# Recognition of a spore coat protein by a nanobody

The target was a spore coat protein from Bacillota, or possibly one domain of it, and the binder was a nanobody of 120 residues. All structures and binding effects described here were computed, and none was tested by experiment.

Target sequence: MKNIATKELNYVKDFLSWELLSAKKCYQYAQQETNPQRKQLFMDTVNVHQQNYMSLLNYINQLNNEKNNTNTMNMNQGGQVH

Starting nanobody: QVQLQESGGGLVQAGGSLRLSCAASGRTSGIILMAWFRQTPGKEREFVAAIQLKSGVTLYADSVKGRLTISRGNAKNTVSLQMNVLKPDDTAVYYCAALVIDDGRVELYWGQGTQVTVSS

Computed backbone of the complex, before any changes:
């Protein structure tokens, strides 16, 4: 498994949040759409963002479990970054 | 692997415009988004803009909103960054990035960067 540098992980976390927002926004557009073909296109796009979100989330959780073991030992040193 | 090639950097006066381009090659099928970051010496890379390649949905850093525009290029897996009303603070090396999801793996690829210099 290729390791993403710690700073790059923060970028991936931001993209994770963006995928969720994009899924929600596309769903809202789908609900407002009256043309069936455009509605289906929006719903297909929701599915893509949801799949991407889950893939990024699973990856981050896997890395956080590894880092949580290390970071738990380091938290007494003041891990203040949110 | 994915290779990224930026182009379009250069020297421009404040208030001017530049258009950056980035093309991805190699195993590109898993790219879900492409992005621009920038970096000045001694600082961390800063997010600028991103676009999701299938949907075209964009995201911008607050500092560049309304001045910089990311778009998908004419060629597949190509993005561009239109940079308008440039400020000296926009001076940086601009990096193209691609986020790849392939068979449960997540990878972040970077280009070599292109220098943008905005003179006052």

The site was a helical surface formed by two stretches of the target, K7 to S22 and T45 to Y59. Numbering runs sequentially along each chain, not by an antibody convention. Every substitution was made in the binder, on the running best, and was carried forward only where stated.

## Trial 1

The substitutions were L53W, S55G, T58P and G104D. Binder S55 hydrogen-bonded to target H49, T58 grazed target W18, and the other two made no lasting contact. With these changes, engagement was predicted to be impaired.

G55 only brushed target T45 and H49, W53 found no partner, and D104 grazed target Q62. Binder I32 gained target L56, but binder V57 lost target W18. The missing hydrogen bond or a backbone constrained by proline may have contributed, though neither was tested alone.

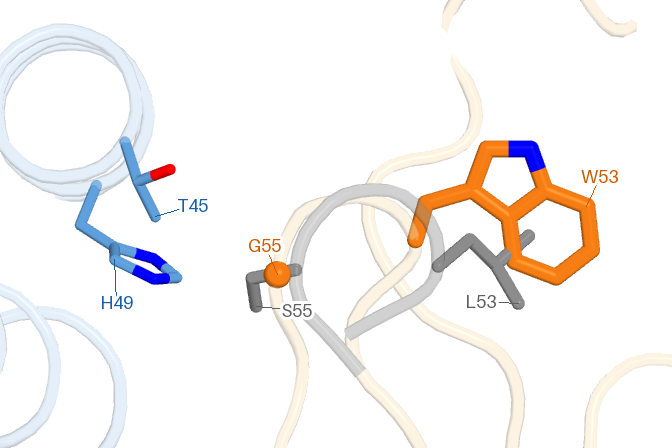
S55G and L53W with target T45 and H49, showing old side chains in gray, new ones in orange and target residues in blue. In every panel, a dashed line is a polar contact in that particular model; a bond that most other predictions lack is treated as absent in the text.

## Trial 2

L99I and V106K altered two CDR3 residues, L99 lying against target F15 and L56, and V106 against target L56 and Y59. Introducing the pair sharply lowered predicted affinity.

No reliable binding geometry emerged. Lysine plausibly brought an unpaired charge to a nonpolar patch, while isoleucine, which branches nearer the backbone than leucine, may have fitted poorly.

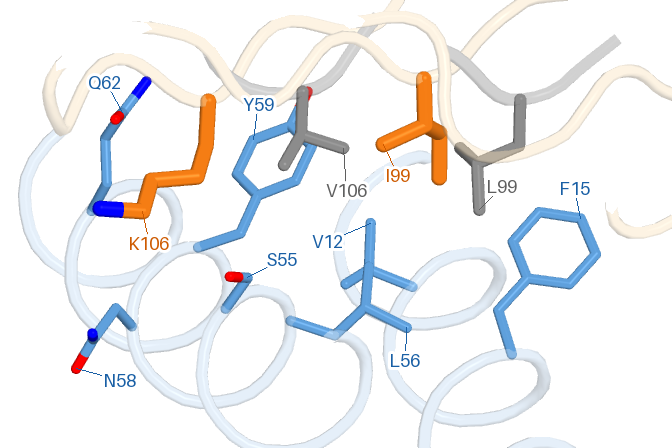
V106K and L99I with target residues including F15, L56 and Y59.

## Trial 3

Next came I101E and L108P. Binder I101 rested against target N52, S55 and L56, and binder L108 against target E8. The modelled complex was likely much looser than with the running best.

The binder could not be placed with confidence. Burying glutamate beside a leucine would be costly, and proline could have distorted the end of CDR3.

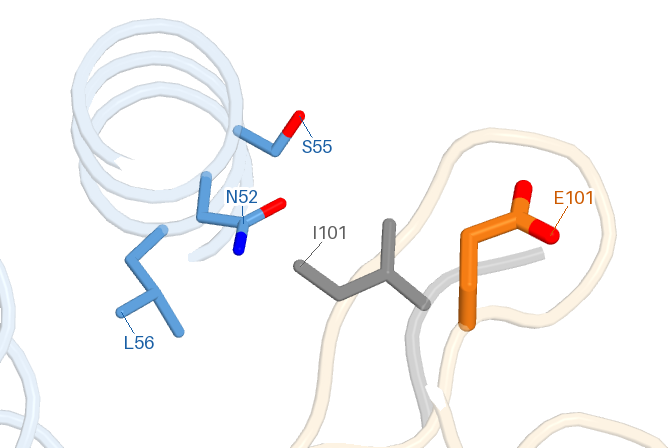
I101E with target N52, S55 and L56.

## Trial 4

This trial combined S29D, S55G, G104E and V106T. Binder S29 and G104 had no stable partners, binder S55 bonded to target H49, and V106 met target L56 and Y59. Compared with the running best, the set produced far looser predicted binding.

The model gave no dependable arrangement. Threonine resembles valine in shape but replaces a methyl with a hydroxyl, perhaps weakening a hydrophobic contact. The two added acids may also have mattered.

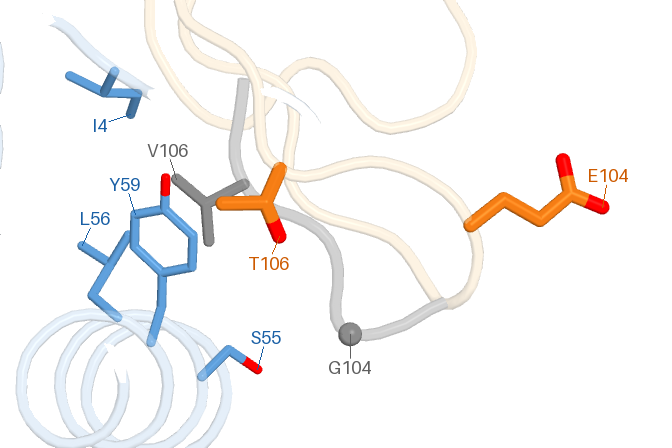
V106T and G104E, overlaid on the earlier pose, with target I4, S55, L56 and Y59.

## Trial 5

Q52Y and V57L both fell in CDR2. Binder Q52 hydrogen-bonded to target E19, S22 and H49 and, like V57, touched target W18. With both substitutions, engagement was expected to suffer.

Y52 kept only the hydrogen bond to target E19, and L57 lay against target S22. The binder shifted, gaining some nonpolar contacts but losing that of its L33 with target F15 and the salt bridge from its E44 to target K7. The larger side chains probably could not fit the original arrangement.

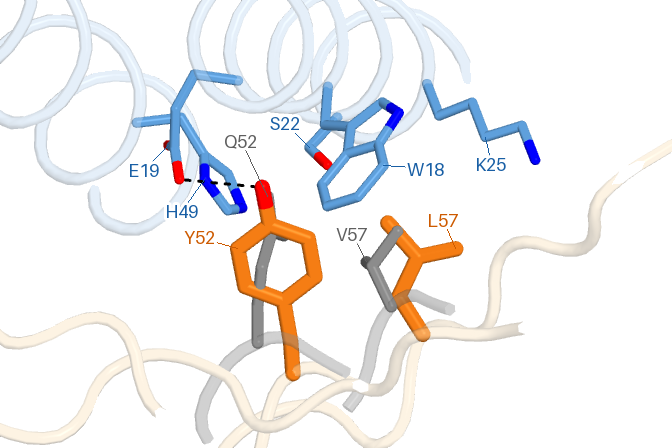
Q52Y and V57L with target W18, E19, S22, K25 and H49.

## Trial 6

L33I changed a CDR1 residue touching target F15 and W18, while I101V shortened the one touching target N52, S55 and L56. Introducing them raised predicted affinity, and the variant became the running best.

I33 retained both aromatic partners, whereas V101 kept only target L56. Isoleucine may have suited the rings better, but the contacts did not explain the gain.

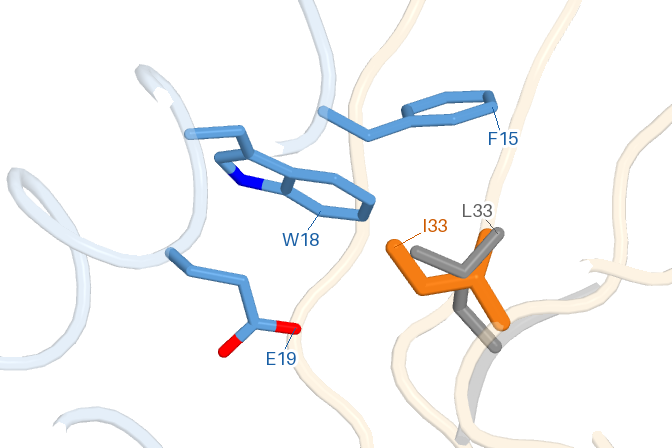
L33I with target F15, W18 and E19.

## Trial 7

The substitutions were I32Y, A35S, S55G and E107G. Binder I32 touched target N52, and binder S55 bonded to target H49. A35 grazed target F15, and E107 grazed target K2 and I4. The resulting complex was predicted to be much looser.

Its geometry was too uncertain to assign contacts. Tyrosine may have crowded the space beside target N52, and two new glycines could have made the loops too flexible.

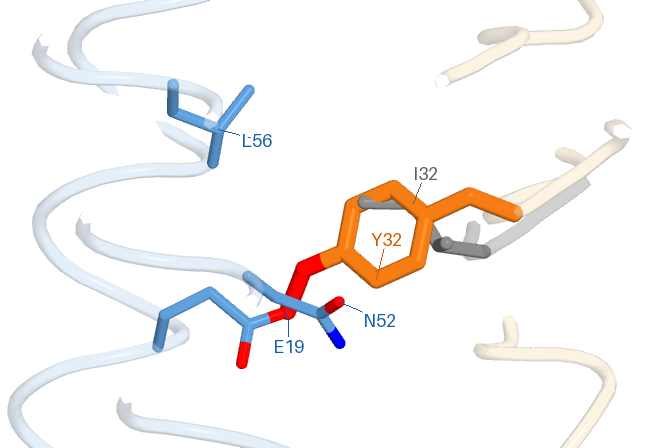
I32Y with target E19, N52 and L56.

## Trial 8

Q52H replaced the glutamine bonded to target E19, S22 and H49, and K54R replaced a lysine lying against target V48. Relative to the running best, they produced far weaker computed binding.

No convincing complex was obtained. Histidine is polar, but its rigid ring probably could not reproduce the reach of the glutamine amide. Arginine's broader tip was another possible burden.

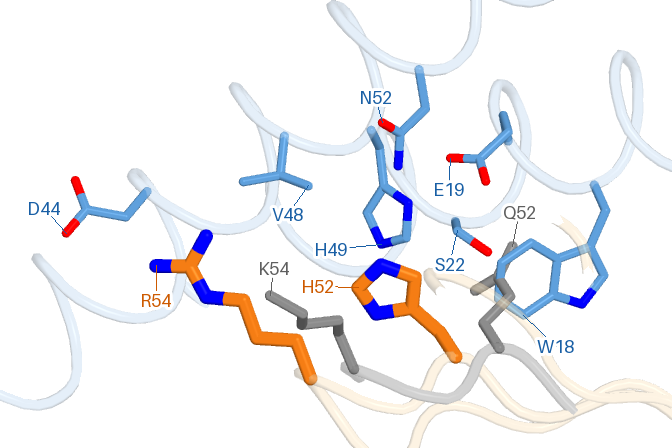
Q52H and K54R with target residues including E19, S22, V48 and H49.

## Trial 9

S55G accompanied V101L, G104K and V106K. Binder S55 bonded to target H49, both valines touched target L56, V106 also met target Y59, and G104 brushed target Q62. On taking these changes, the binder was predicted to engage far less well.

Its position was unresolved. As in trial 2, lysine at 106 was a plausible mismatch for the hydrophobic surface, though again it did not act alone.

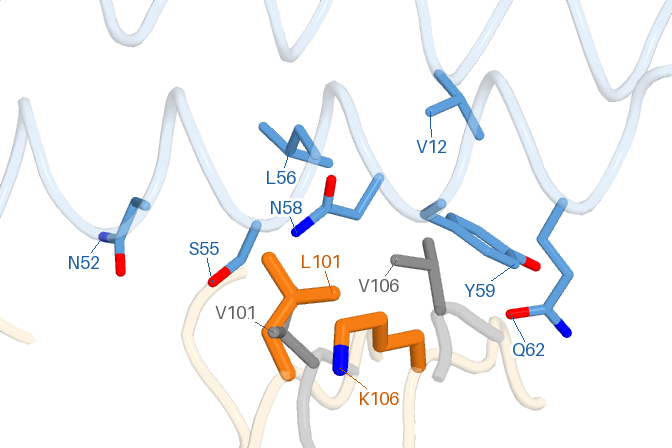
V106K and V101L with target residues including N52, S55, L56 and Y59.

## Trial 10

This variant carried I32F, V57I, L59F and R105S. Binder I32 touched target N52, binder V57 and L59 lay against target W18, and R105 had no regular partner. Introducing the set greatly lowered predicted affinity.

No trustworthy placement was found. Three contacting side chains grew at once, two of them beside the same tryptophan, which suggested crowding.

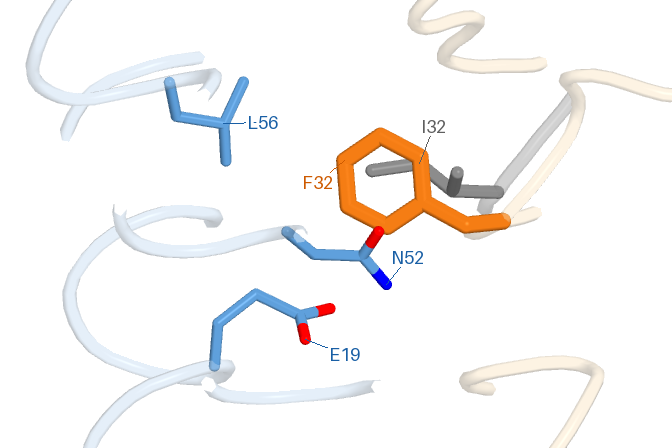
I32F with target E19, N52 and L56.

## Trial 11

Q52E turned the amide bonded to target E19, S22 and H49 into a carboxylate. V106I added a carbon beside target L56 and Y59. The modelled complex was likely far looser than before.

The chains adopted no well-defined arrangement. A charged glutamate cannot donate hydrogen bonds and would be expected to repel target E19. Whether isoleucine added to the loss remained unknown.

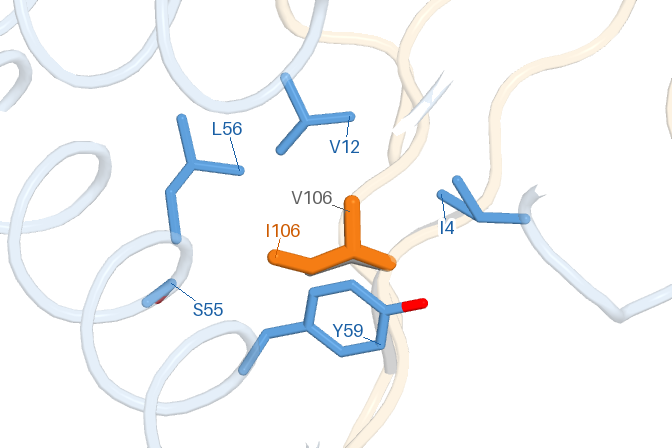
V106I, overlaid on the earlier pose, with target I4, V12, S55, L56 and Y59.

## Trial 12

The substitutions were A50R, S55R, R105K and L108Y. Binder A50, S55 and L108 contacted target W18, H49 and E8, respectively, while R105 made no lasting contact. Against the running best, they produced much looser predicted binding.

The model did not settle on a binding mode. Arginine was probably too large for the space alanine occupied beside the tryptophan, and the added bulk at 55 and 108 may have compounded this.

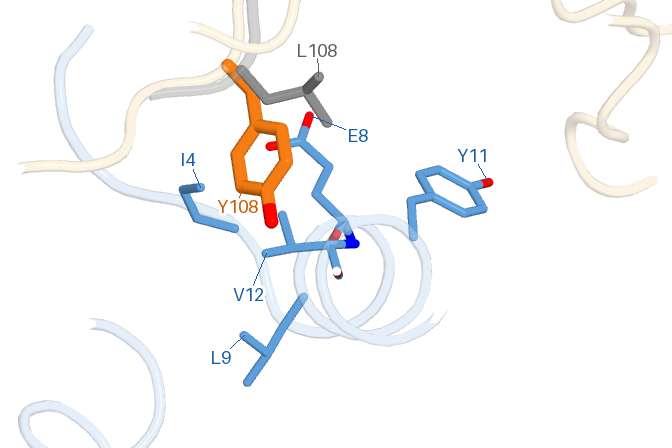
L108Y, overlaid on the earlier pose, with target I4, E8, L9, Y11 and V12.

## Trial 13

I32L and L108I exchanged isomers at binder positions touching target N52 and E8, respectively. With this pair, engagement was predicted to be severely impaired.

Both contacts survived, and I108 also reached target Y11, but the backbone hydrogen bond from binder R45 to that tyrosine disappeared. The altered branching may have nudged Y11, although the contacts hardly accounted for so large a loss.

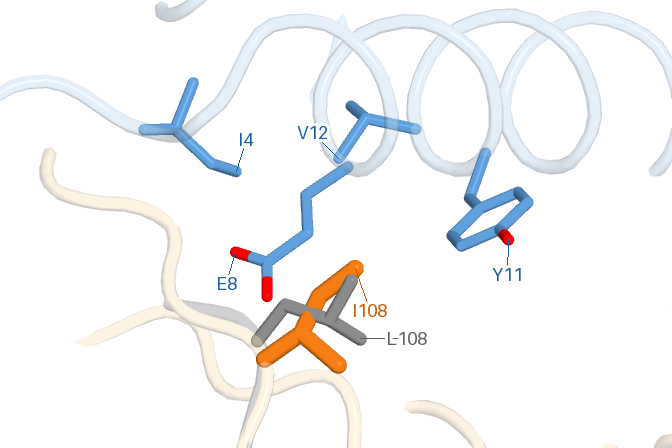
L108I with target I4, E8, Y11 and V12.

## Trial 14

A50L and T58V both lay near target W18, which A50 pressed against and T58 only brushed. Introducing them lowered predicted affinity substantially.

No credible complex formed in the model. Leucine, unlike the arginine tried earlier, is uncharged, so size was the simplest shared explanation at position 50, though neither was tested alone.

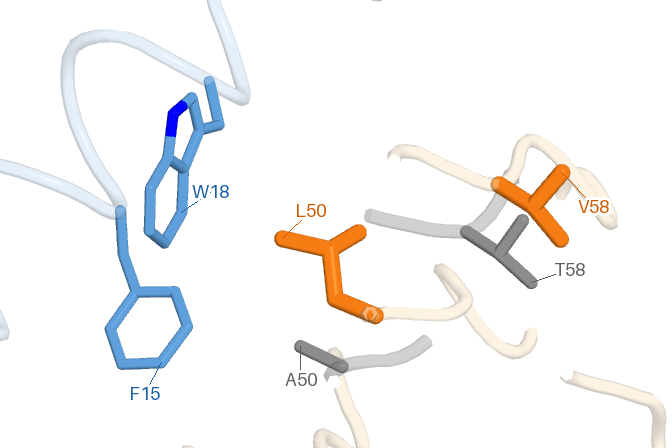
A50L and T58V with target F15 and W18.

## Trial 15

T58P was paired with V101L. Binder T58 grazed target W18, and V101 touched target L56. The complex bearing both was predicted to be looser than with the running best.

P58 still grazed the tryptophan, and binder A50 gained target F15. L101 reached target N52 and S55 but lost L56, perhaps a poor trade of a hydrophobic partner for polar ones. Proline, also present in trial 1, may have shared responsibility.

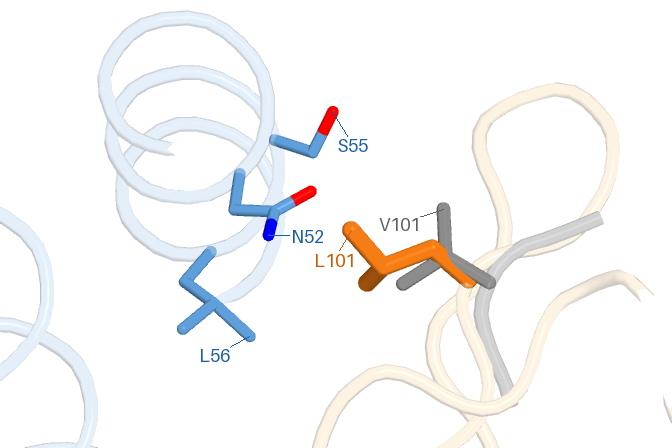
V101L with target N52, S55 and L56.

## Trial 16

This trial combined S55G, V57S, V101I and E107D. Binder S55 bonded to target H49, V57 touched target W18, V101 touched target L56, and E107 brushed target K2 and I4. Compared with the running best, the set produced tighter predicted binding and was carried forward.

The restored I101 spanned target N52, S55 and L56, and S57 both touched and hydrogen-bonded to target W18. Binder F47 and K54 gained contacts with target F15 and T45, respectively. G55 and D107 had no stable partners, and binder Q52 lost its bond to target H49. The gains apparently outweighed these losses, so S55G was unlikely to explain the earlier setbacks by itself.

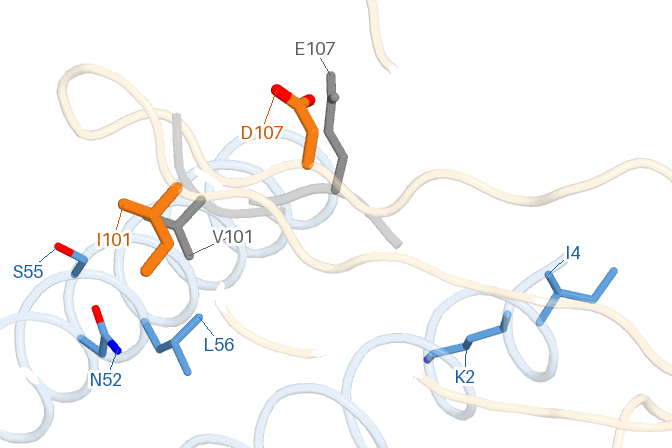
V101I and E107D with target K2, I4, N52, S55 and L56.

## Trial 17

The substitutions were K54A and V100T. Binder K54 touched target T45 and V48 and made a backbone hydrogen bond to target H49, while V100 had no lasting contact. With both changes, engagement was predicted to be enhanced, and the variant became the running best.

A54 kept the V48 contact and the backbone bond but lost T45. T100 found no partner, and binder S57 lost its hold on target W18. The lysine side chain seemed dispensable, but the contacts did not explain the improvement.

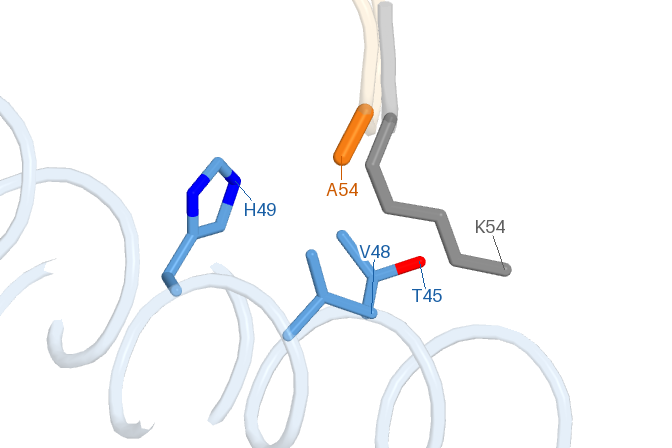
K54A with target T45, V48 and H49.

## The resulting design

The best design overall came from trial 17 and carried L33I, K54A, S55G, V57S, V100T and E107D. Its interface was modelled with confidence, and its predicted binding was far better than at the start.

Final nanobody: QVQLQESGGGLVQAGGSLRLSCAASGRTSGIIIMAWFRQTPGKEREFVAAIQLAGGSTLYADSVKGRLTISRGNAKNTVSLQMNVLKPDDTAVYYCAALTIDDGRVDLYWGQGTQVTVSS

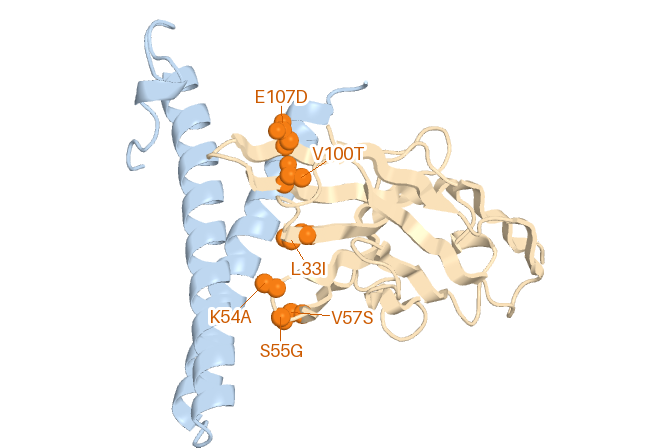
The final complex, with the target in pale blue, the binder in pale orange and side chains that differ from the start as orange spheres.

## What the target asked of a binder

The predictions favored closely fitting nonpolar side chains over target F15 and W18, supplied by binder I33, F47, L59, L99 and a small A50. Target L56 was covered by binder L99, V106 and I101, the last also reaching target N52 and S55. Valine at 101 was workable as well.

Among polar contacts, the models favored glutamine at binder 52, bonded to target E19 and S22, and retained the backbone bond from binder 54 to target H49. Small residues sufficed at 54, 55 and 57. Three framework anchors persisted: binder E44 to target K7, R45 to target Y11, and W110 to target E8.

The predictions disfavored variants with charge at binder 101 or 106, bulk at 50, proline at 58, or any tested replacement of I32, Q52, V106 or L108, even a conservative one. Because substitutions always came in groups, these preferences remained inferences.